Client: The residue that stands out at this site is a tyrosine on the target, exposed where the binder docks. The target is a NUDIX domain-containing protein from Archaea, and the binder is a 94-residue minibinder.
Target sequence: MVYNRAAVIIIDKDKVLLLHRIKKGKDYYVIPGGTIEEDEKPEEAAVREIKEETNFDIELGEVFCRVNDFMHNGIYFLAKKFSGELRLGGPELQRVNDNNQYHLEWVHKKDLQKLLLYPKEVKEKIMDYFSS
Starting binder sequence: DMDEKEYKKYLKELKNFEKDLETLLKLVKLHPYLSKKERKKVIKKIKKIFRLGKKFKKIIKKGKLKSSKELSDFLIIIDIMFDDAGLDPKNYKV

Co-folded model of the target and the binder:
Amino acid sequence: MVYNRAAVIIIDKDKVLLLHRIKKGKDYYVIPGGTIEEDEKPEEAAVREIKEETNFDIELGEVFCRVNDFMHNGIYFLAKKFSGELRLGGPELQRVNDNNQYHLEWVHKKDLQKLLLYPKEVKEKIMDYFSS
Amino acid sequence: DMDEKEYKKYLKELKNFEKDLETLLKLVKLHPYLSKKERKKVIKKIKKIFRLGKKFKKIIKKGKLKSSKELSDFLIIIDIMFDDAGLDPKNYKV
């Protein structure tokens, strides 16, 4: 049994939207997204999770990449369009406190290599995307 | 490179994570205001994550991890799964 994740690559010019997590000595970035529910298609999960976490309304584009490893099966969509006011929401907002920080950040392509961004395969593919 | 100090730190972190999952499971099972549907859904998520943690422990015990970096990556991935599922004991305390 593996963890099934849907997430969305949202790009605005030379920047990508990431979720920055700082907790218990861990400082890392993830692609906005979440668990695909049992009765949910990956596309539905992607749109729902992005709305919950970022407040964006998105139009999904193509599948950007898939990550299948021992721990999870992830499908990563490229957003074709996005709109709305960026606002942290959902479960992450409810967990913010002195020792748990969650930030939505537009991260410039030149800063990506420095960051601990998971999954690392997706980080590499985003960097490749910006180089093409 | 596996640093024994880092290795022991990450093993302790995994044990603490499993303890948190056990606590959360108890809180959700006993929660007076969750609907039956929501209770089942959350319990299923907790069990999936718990099984992955046990599977990961078997990999560690068999010595199949090459470095503390791989262990750190697995622990971060588990943390991501926990957060993605919205699993926080504070959400289920009365």
Which tyrosine is it, and what surrounds it?

Consultant: It is the target's Y118. The binder's D73, I76 and I80, all on helix 3, meet it. Around it lie a greasy patch (the target's F70, M71, Y28 and V30), basic residues (R5, R21, K23, K24, K26, K120) and an acidic pair, E37 and E38, which faces lysines on the binder's helix 2. Nothing here has been measured in the laboratory; structures and outcomes alike are computed.

Client: Start with the variant L52F, I80D, D83Y, D84W. True or false: these mutations would cost the binder some of its binding to the target?

Consultant: True; a large loss of binding is predicted, and the starting design remains the parent. In the parent, L52 on helix 2 rests on the target's M71, and I80 sits against Y28, V30 and Y118. D83 forms salt bridges with R21 and K23, and D84 with R5 and R21. The variant has no reliable predicted pose, so its new contacts can't be read. A likely factor is charge: two acids facing basic residues are gone, while a new one lands on the greasy patch. With four mutations together, none can be singled out.

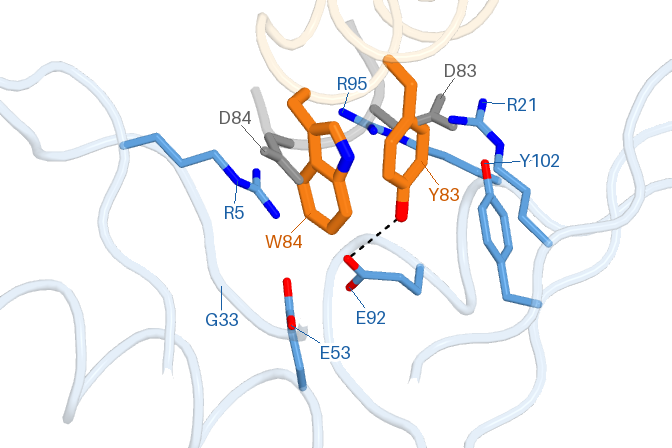
D84W and D83Y in close-up, old side chains gray and new ones orange, with the target's R5, R21, G33, E53, E92, R95 and Y102 in blue. In every panel, a dashed line is a polar contact in that particular model; the description keeps to bonds found in a majority of the models.

Client: How would D84N with D88M change the binder's engagement with the target?

Consultant: It weakens engagement, by a large predicted margin, so the parent stays as it was. D84, near the end of helix 3, has its salt bridges to the target's R5 and R21 and a hydrogen bond to Y3. D88, in the loop beyond, only grazes R95. Again the complex isn't placed with confidence. Asparagine is close to aspartate in size but uncharged, so losing the pull on the arginines may matter, though D88M changes alongside it.

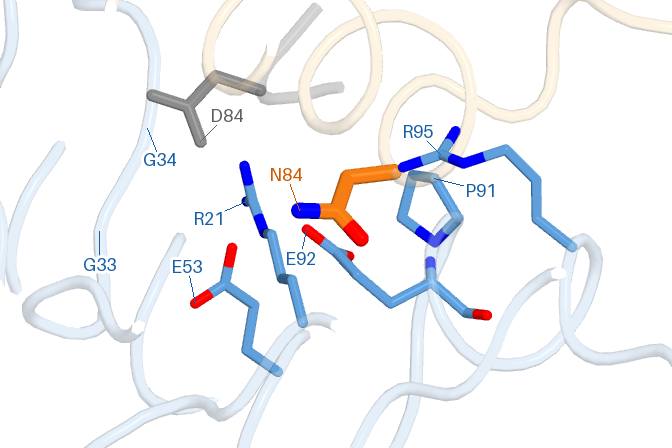
D84N laid onto the earlier design's pose, with the target's R21, G33, G34, E53, P91, E92 and R95.

Client: Predict the direction in which K48L plus D84H shifts affinity for the target.

Consultant: Downward; affinity likely drops, and steeply. The parent is kept. K48 on helix 2 lies against the target's M1, while D84 holds the same two arginines as before. No trustworthy pose emerges, so what L48 and H84 would touch is unknown. Histidine can't supply aspartate's negative charge, which is a plausible part of the loss, but K48L isn't tested separately.

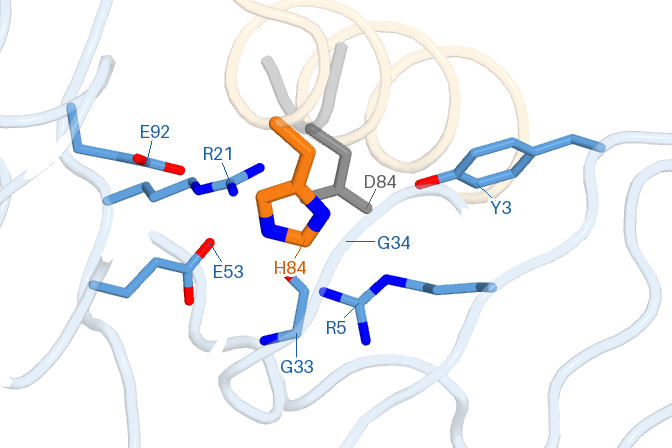
D84H laid onto the earlier design's pose, with the target's Y3, R5, R21, G33, G34, E53 and E92.

Client: Does the L52K, D79L, M81Y, A85G variant weaken or strengthen the association of the binder with the target?

Consultant: It weakens it, with a large predicted drop, and the parent is unchanged. L52 covers the target's M71. D79, midway along helix 3, pairs with K23 and hydrogen-bonds to Y28. M81 packs against Y3, and A85 lies lightly by T35. The variant's own contacts are unresolved. Placing a charged lysine where leucine meets methionine is one possible cost, but the four mutations can't be separated.

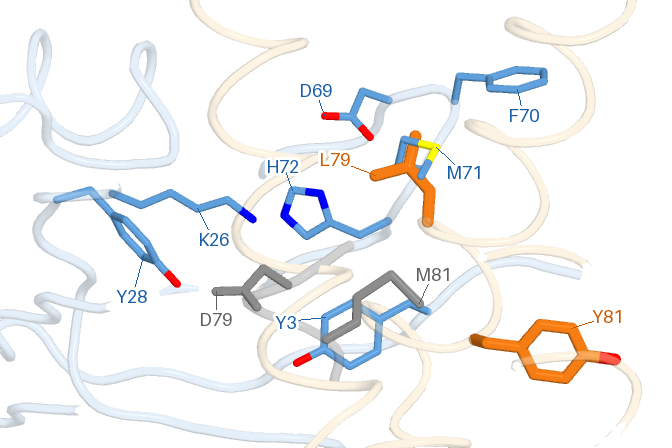
M81Y and D79L laid onto the earlier design's pose, with the target's Y3, K26, Y28, D69, F70, M71 and H72.

Client: Could D79L together with D88E give the binder a tighter hold on the target?

Consultant: Yes, a tighter hold is predicted, and this variant becomes the parent. D79 gives up its salt bridge to the target's K23 and its hydrogen bond to Y28; L79 instead lies along K24 and K26. D88 had little contact, whereas E88 forms a salt bridge with K23. Elsewhere, the binder's D20 gains a salt bridge with K24, and D83 loses a hydrogen bond to Y102. Perhaps E88 takes over the charge pairing that D79 gives up, leaving leucine free to pack.

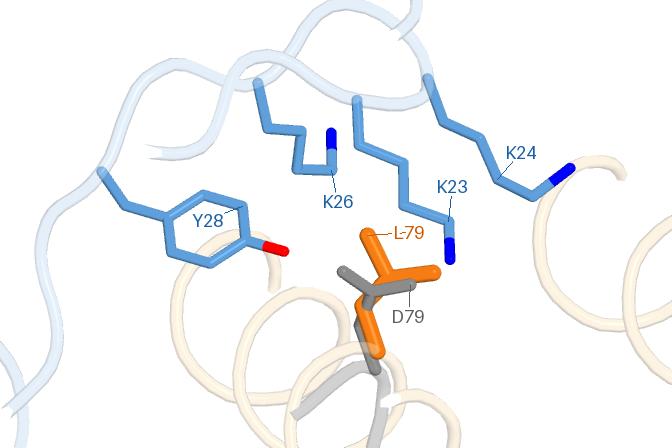
D79L in close-up, with the target's K23, K24, K26 and Y28.

Client: On this new parent, true or false: K45E, F74M, I77E and I80Q would cost the binder some of its binding?

Consultant: True; much of the binding is predicted to be lost, and the parent stands. K45 on helix 2 forms a salt bridge with the target's E37. On helix 3, F74 packs against F70 and M71, I77 against M71, and I80 against Y28, V30 and Y118. The variant's pose is too uncertain to show replacements for these contacts. Charged or polar side chains in the greasy patch, and an acid opposite E37, both look unfavorable, but their shares are unknown.

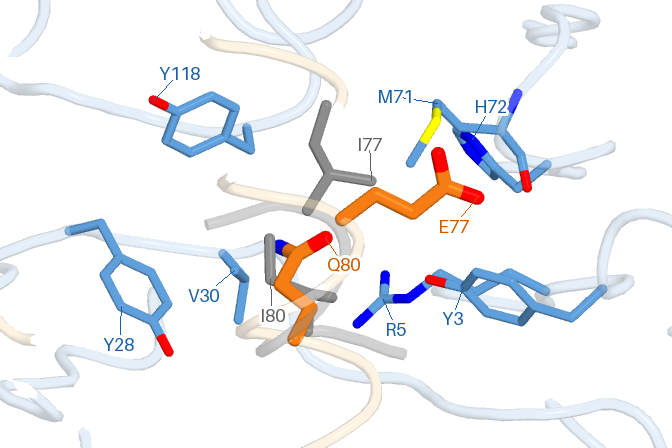
I80Q and I77E laid onto the earlier design's pose, with the target's Y3, R5, Y28, V30, M71, H72 and Y118.

Client: How would K69Q with M81Q change engagement with the target?

Consultant: It strengthens engagement, according to the prediction, and both mutations are carried into the parent. K69, early in helix 3, sits near the target's K120, a positive charge beside another. Q69 lies loosely by L116, Y118 and K120. M81 leaves its packing on Y3, and Q81 makes only light contact with N4, R5, M71 and H72. D84 also loses its contacts with Y3. Relief of the repulsion at K120 is a reasonable guess, though M81Q might contribute too.

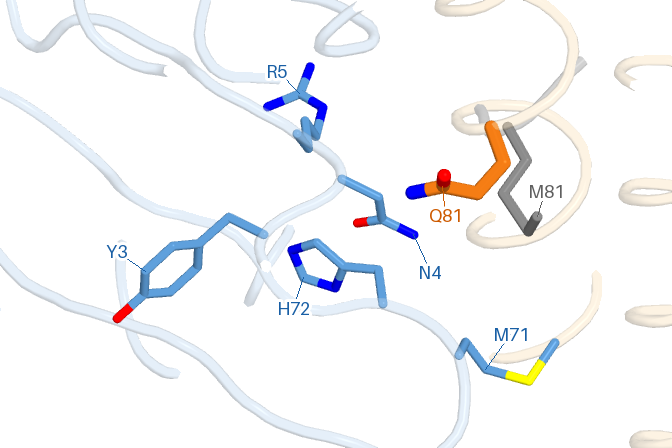
M81Q in close-up, with the target's Y3, N4, R5, M71 and H72.

Client: Predict the direction in which I77F plus E88R shifts affinity.

Consultant: Downward; a large drop in affinity is likely, and the parent remains. I77 packs on the target's M71. E88 forms a salt bridge with K23 while lying against E92, a like charge. The new contacts can't be determined. Arginine would ease matters with E92 but set positive against positive at K23, which may be the greater cost. I77F could also be responsible.

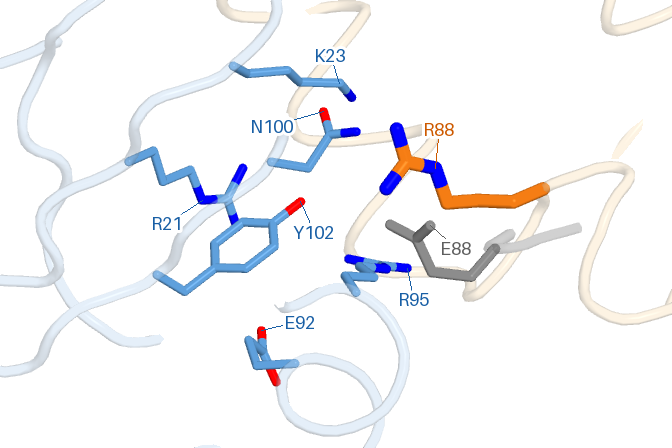
E88R in close-up, with the target's R21, K23, E92, R95, N100 and Y102.

Client: Does the Y10I, K44E, I78K, L79A variant weaken or strengthen the association?

Consultant: It weakens it, and the predicted effect is large; the parent is retained. Y10 on helix 1 lies near the target's K26. K44 on helix 2 forms a salt bridge with E38. I78 covers M71, and L79 lies on K24. No dependable arrangement is predicted for the replacements. K44E would swap an attraction to E38 for a repulsion, a probable contributor among four mutations.

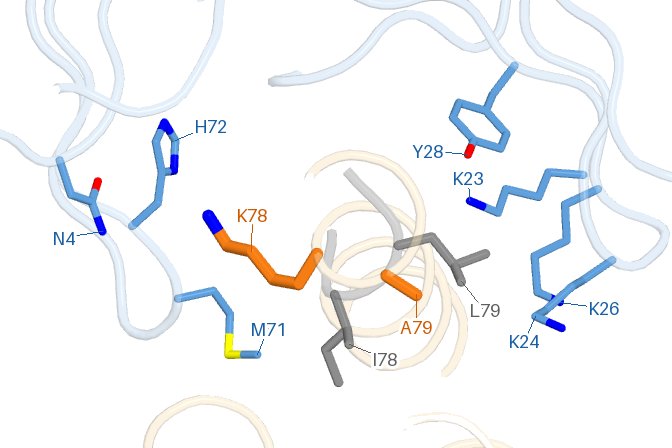
I78K and L79A laid onto the earlier design's pose, with the target's N4, K23, K24, K26, Y28, M71 and H72.

Client: Could K41R with D73V give the binder a tighter hold?

Consultant: No, a much looser hold is predicted, and the parent doesn't change. K41 on helix 2 has a salt bridge with the target's E37. D73 hydrogen-bonds to Y118, packs on it and forms a salt bridge with K120. In the variant, neither R41 nor V73 keeps a lasting contact with the target. Valine has no charge to offer K120, a likely reason for part of the loss. Arginine keeps lysine's charge, so charge alone doesn't explain the missing contact at 41.

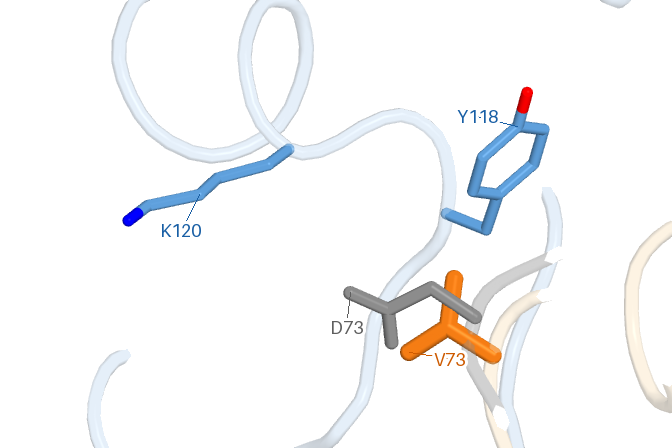
D73V in close-up, with the target's Y118 and K120.

Client: True or false: K44M, K45E, K48P and K90I would cost the binder some of its binding?

Consultant: True; binding is predicted to fall, though less severely than in the large losses so far. The parent is kept. K44 and K45 lose their salt bridges to the target's E38 and E37, K48 its light touch on N4, and K90, in the final loop, its light touch on P91 and R95. None of the four replacements holds a stable contact. The binder shifts: L52 and F56 now reach F70, and F56 also M71, but D20 loses K24 and F74 loses F70. Giving up positive charge opposite two glutamates probably hurts, with no way to apportion the effect.

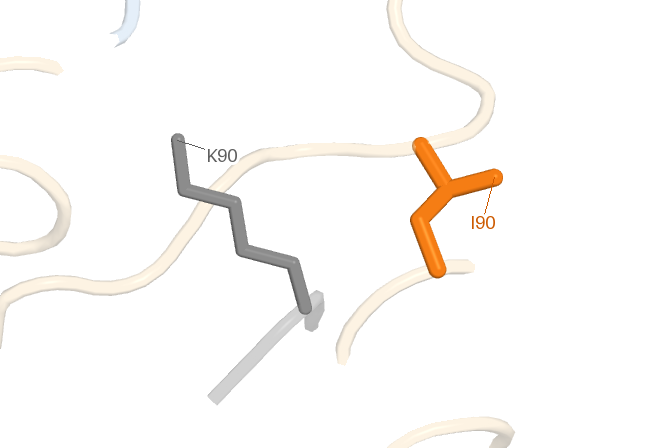
K90I, with the old binder laid onto the new pose; no target residue lies close enough to be drawn.

Client: How would D20E, L30A, F74I and I78L change engagement?

Consultant: The variant strengthens engagement, by prediction, and becomes the parent. On helix 1, E20 keeps D20's salt bridge with the target's K24, and position 30 touches nothing on the target before or after. On helix 3, F74 gives up F70 and I78 gives up M71, and neither replacement makes a steady contact. Meanwhile F56 on helix 2 packs on both F70 and M71, and K48 hydrogen-bonds to N4. F56 may make up for the lost packing, but the contacts don't fully explain the gain.

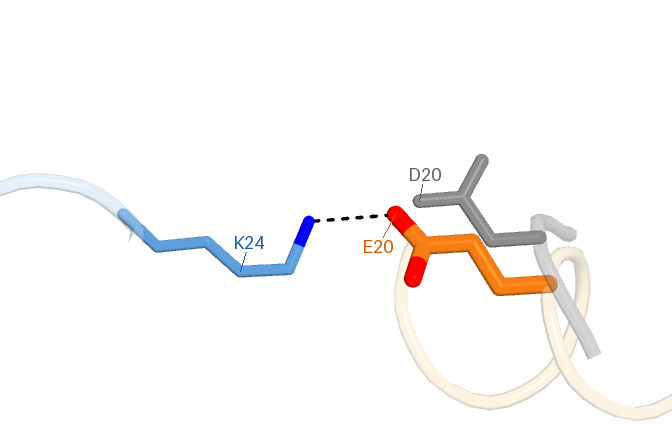
D20E in close-up, with the target's K24.

Client: Predict the direction in which I59L plus K90E shifts affinity.

Consultant: Neither direction; affinity is likely about the same, and the pair is not carried forward. I59 on helix 2 packs on the target's F70, and L59 does likewise. K90 hydrogen-bonds to the backbone of V96, while E90 finds no steady partner. Isoleucine and leucine are similar in size and greasiness, which fits the small effect.

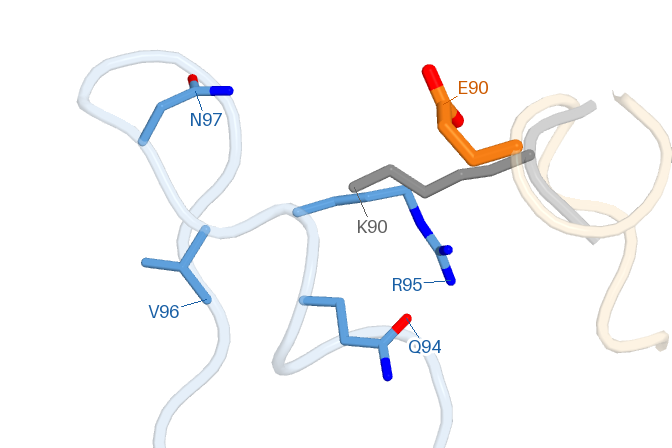
K90E in close-up, with the target's Q94, R95, V96 and N97.

Client: Does the E13K, E20Y variant weaken or strengthen the association?

Consultant: It weakens it, with a large predicted loss, and the parent stays. Both residues are on helix 1. E13 forms a salt bridge with the target's K26, and K13 sets a like charge there instead. E20 has its salt bridge with K24, and Y20 makes no steady contact. S72 gains a hydrogen bond to K26, while L75 loses its packing on it. Removing two acids from beside two lysines is the likeliest cause, though the pair isn't split.

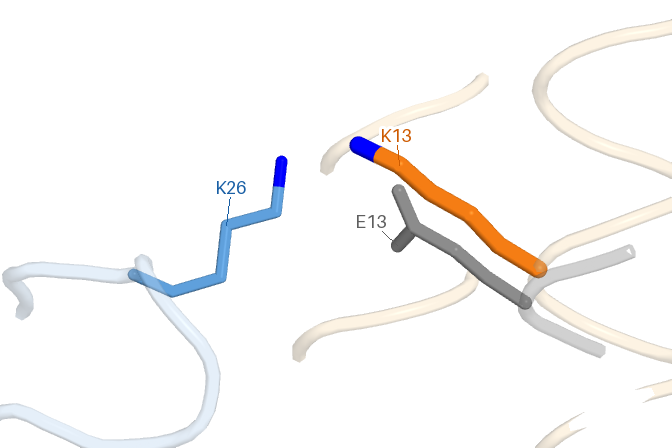
E13K in close-up, with the target's K26.

Client: K90E returns, now with I77M. Could they give the binder a tighter hold?

Consultant: Yes, a tighter hold is predicted, and the variant becomes the parent. M77 keeps all of I77's packing, on the target's M71, H72 and Y118. K90 gives up the backbone of V96, and E90 packs on R95. K55 gains a hydrogen bond to the backbone of F70, D73 packs on K120 and I74 on F70. In exchange, K48 loses N4, L79 loses K23 and E88 loses R95. An acid beside R95 is plausibly favorable, but the gain can't be assigned to either mutation.

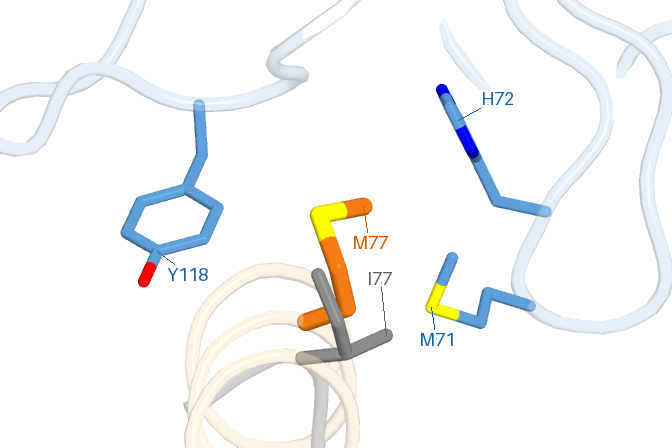
I77M in close-up, with the target's M71, H72 and Y118.

Client: True or false: I59V, I80V, D84S and E90D would cost this parent some of its binding?

Consultant: True; a plain loss of binding is predicted, and the parent is unchanged. V59 still packs on the target's F70. V80 only skims Y28 and V30 and no longer reaches Y118. S84 keeps a hydrogen bond to R5 and backbone hydrogen bonds to T35, but not the salt bridge with R5. D90 loses R95. K55 and Q81 also lose hydrogen bonds, to the backbone of F70 and to N4. Valine's smaller size may explain the thinner contact at 80, but four mutations share the result.

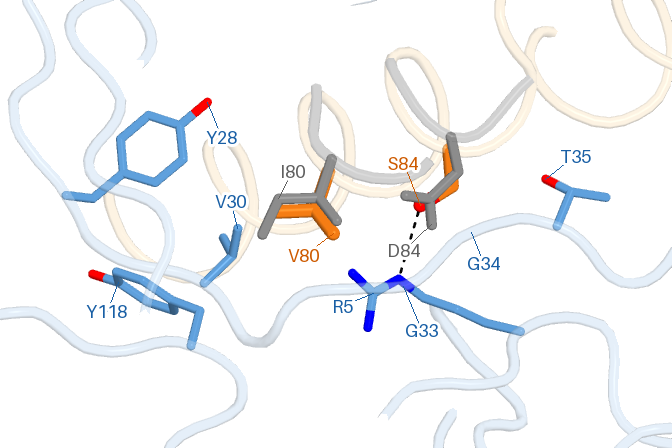
D84S and I80V in close-up, with the target's R5, Y28, V30, G33, G34, T35 and Y118.

Client: How would F82Q with A85T change engagement?

Consultant: It weakens engagement, by a plain predicted margin, so the parent stands. F82 merely brushes the target's K23, whereas Q82 hydrogen-bonds to it. A85's backbone hydrogen bond to T35 disappears, leaving T85 in light contact. L52 gains M71, and L79 gains K23 and Y28, but K55 and Q81 lose their hydrogen bonds to the backbone of F70 and to N4. Contacts come and go on both sides, so they don't settle the cause.

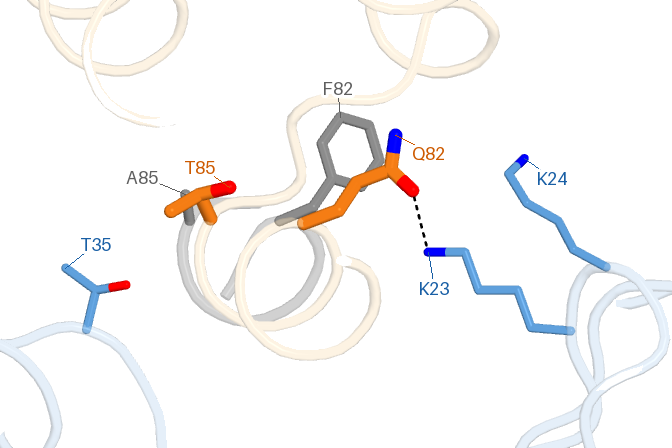
F82Q and A85T in close-up, with the target's K23, K24 and T35.

Client: Which design finishes as the best?

Consultant: The parent that gained I77M and K90E. It is predicted to bind far better than the starting design, from which it differs by D20E, L30A, K69Q, F74I, I77M, I78L, D79L, M81Q, D88E and K90E.
Final binder sequence: DMDEKEYKKYLKELKNFEKELETLLKLVKAHPYLSKKERKKVIKKIKKIFRLGKKFKKIIKKGKLKSSQELSDILIMLLIQFDDAGLEPENYKV

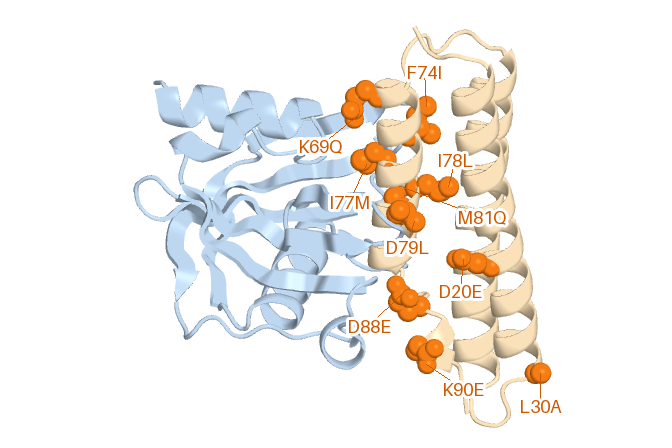
The whole final complex, target pale blue and binder pale orange, with the side chains that differ from the start as orange spheres.

Client: What does this target want from a binder?

Consultant: The predictions favor matching charge around a greasy center. Acids suit the basic residues: E13 and E20 facing the target's K26 and K24, D73 at K120, D83 at R21 and K23, D84 at R5, and E88 at K23. At 84, tryptophan, asparagine, histidine and serine all appear in losing variants, always with other mutations. On helix 2, lysines at 41, 44 and 45 suit E37 and E38.

In the center, I80 belongs against Y28, V30 and Y118: aspartate, glutamine and valine there all accompany losses. Position 77 favors a greasy, flexible side chain; methionine does well there, while glutamate and phenylalanine appear in losing variants. Position 59 accepts isoleucine or leucine against F70. L79 suits the stretch along K24 and K26, where its alanine replacement is part of a loss. Glutamine is favored at 69, near K120, and at 81, though those two arrive together.

What to avoid is a positive charge beside the target's lysines, an acid facing E37 or E38, and charge in the greasy center. Because every variant combines mutations, these are preferences to test one at a time, not settled rules.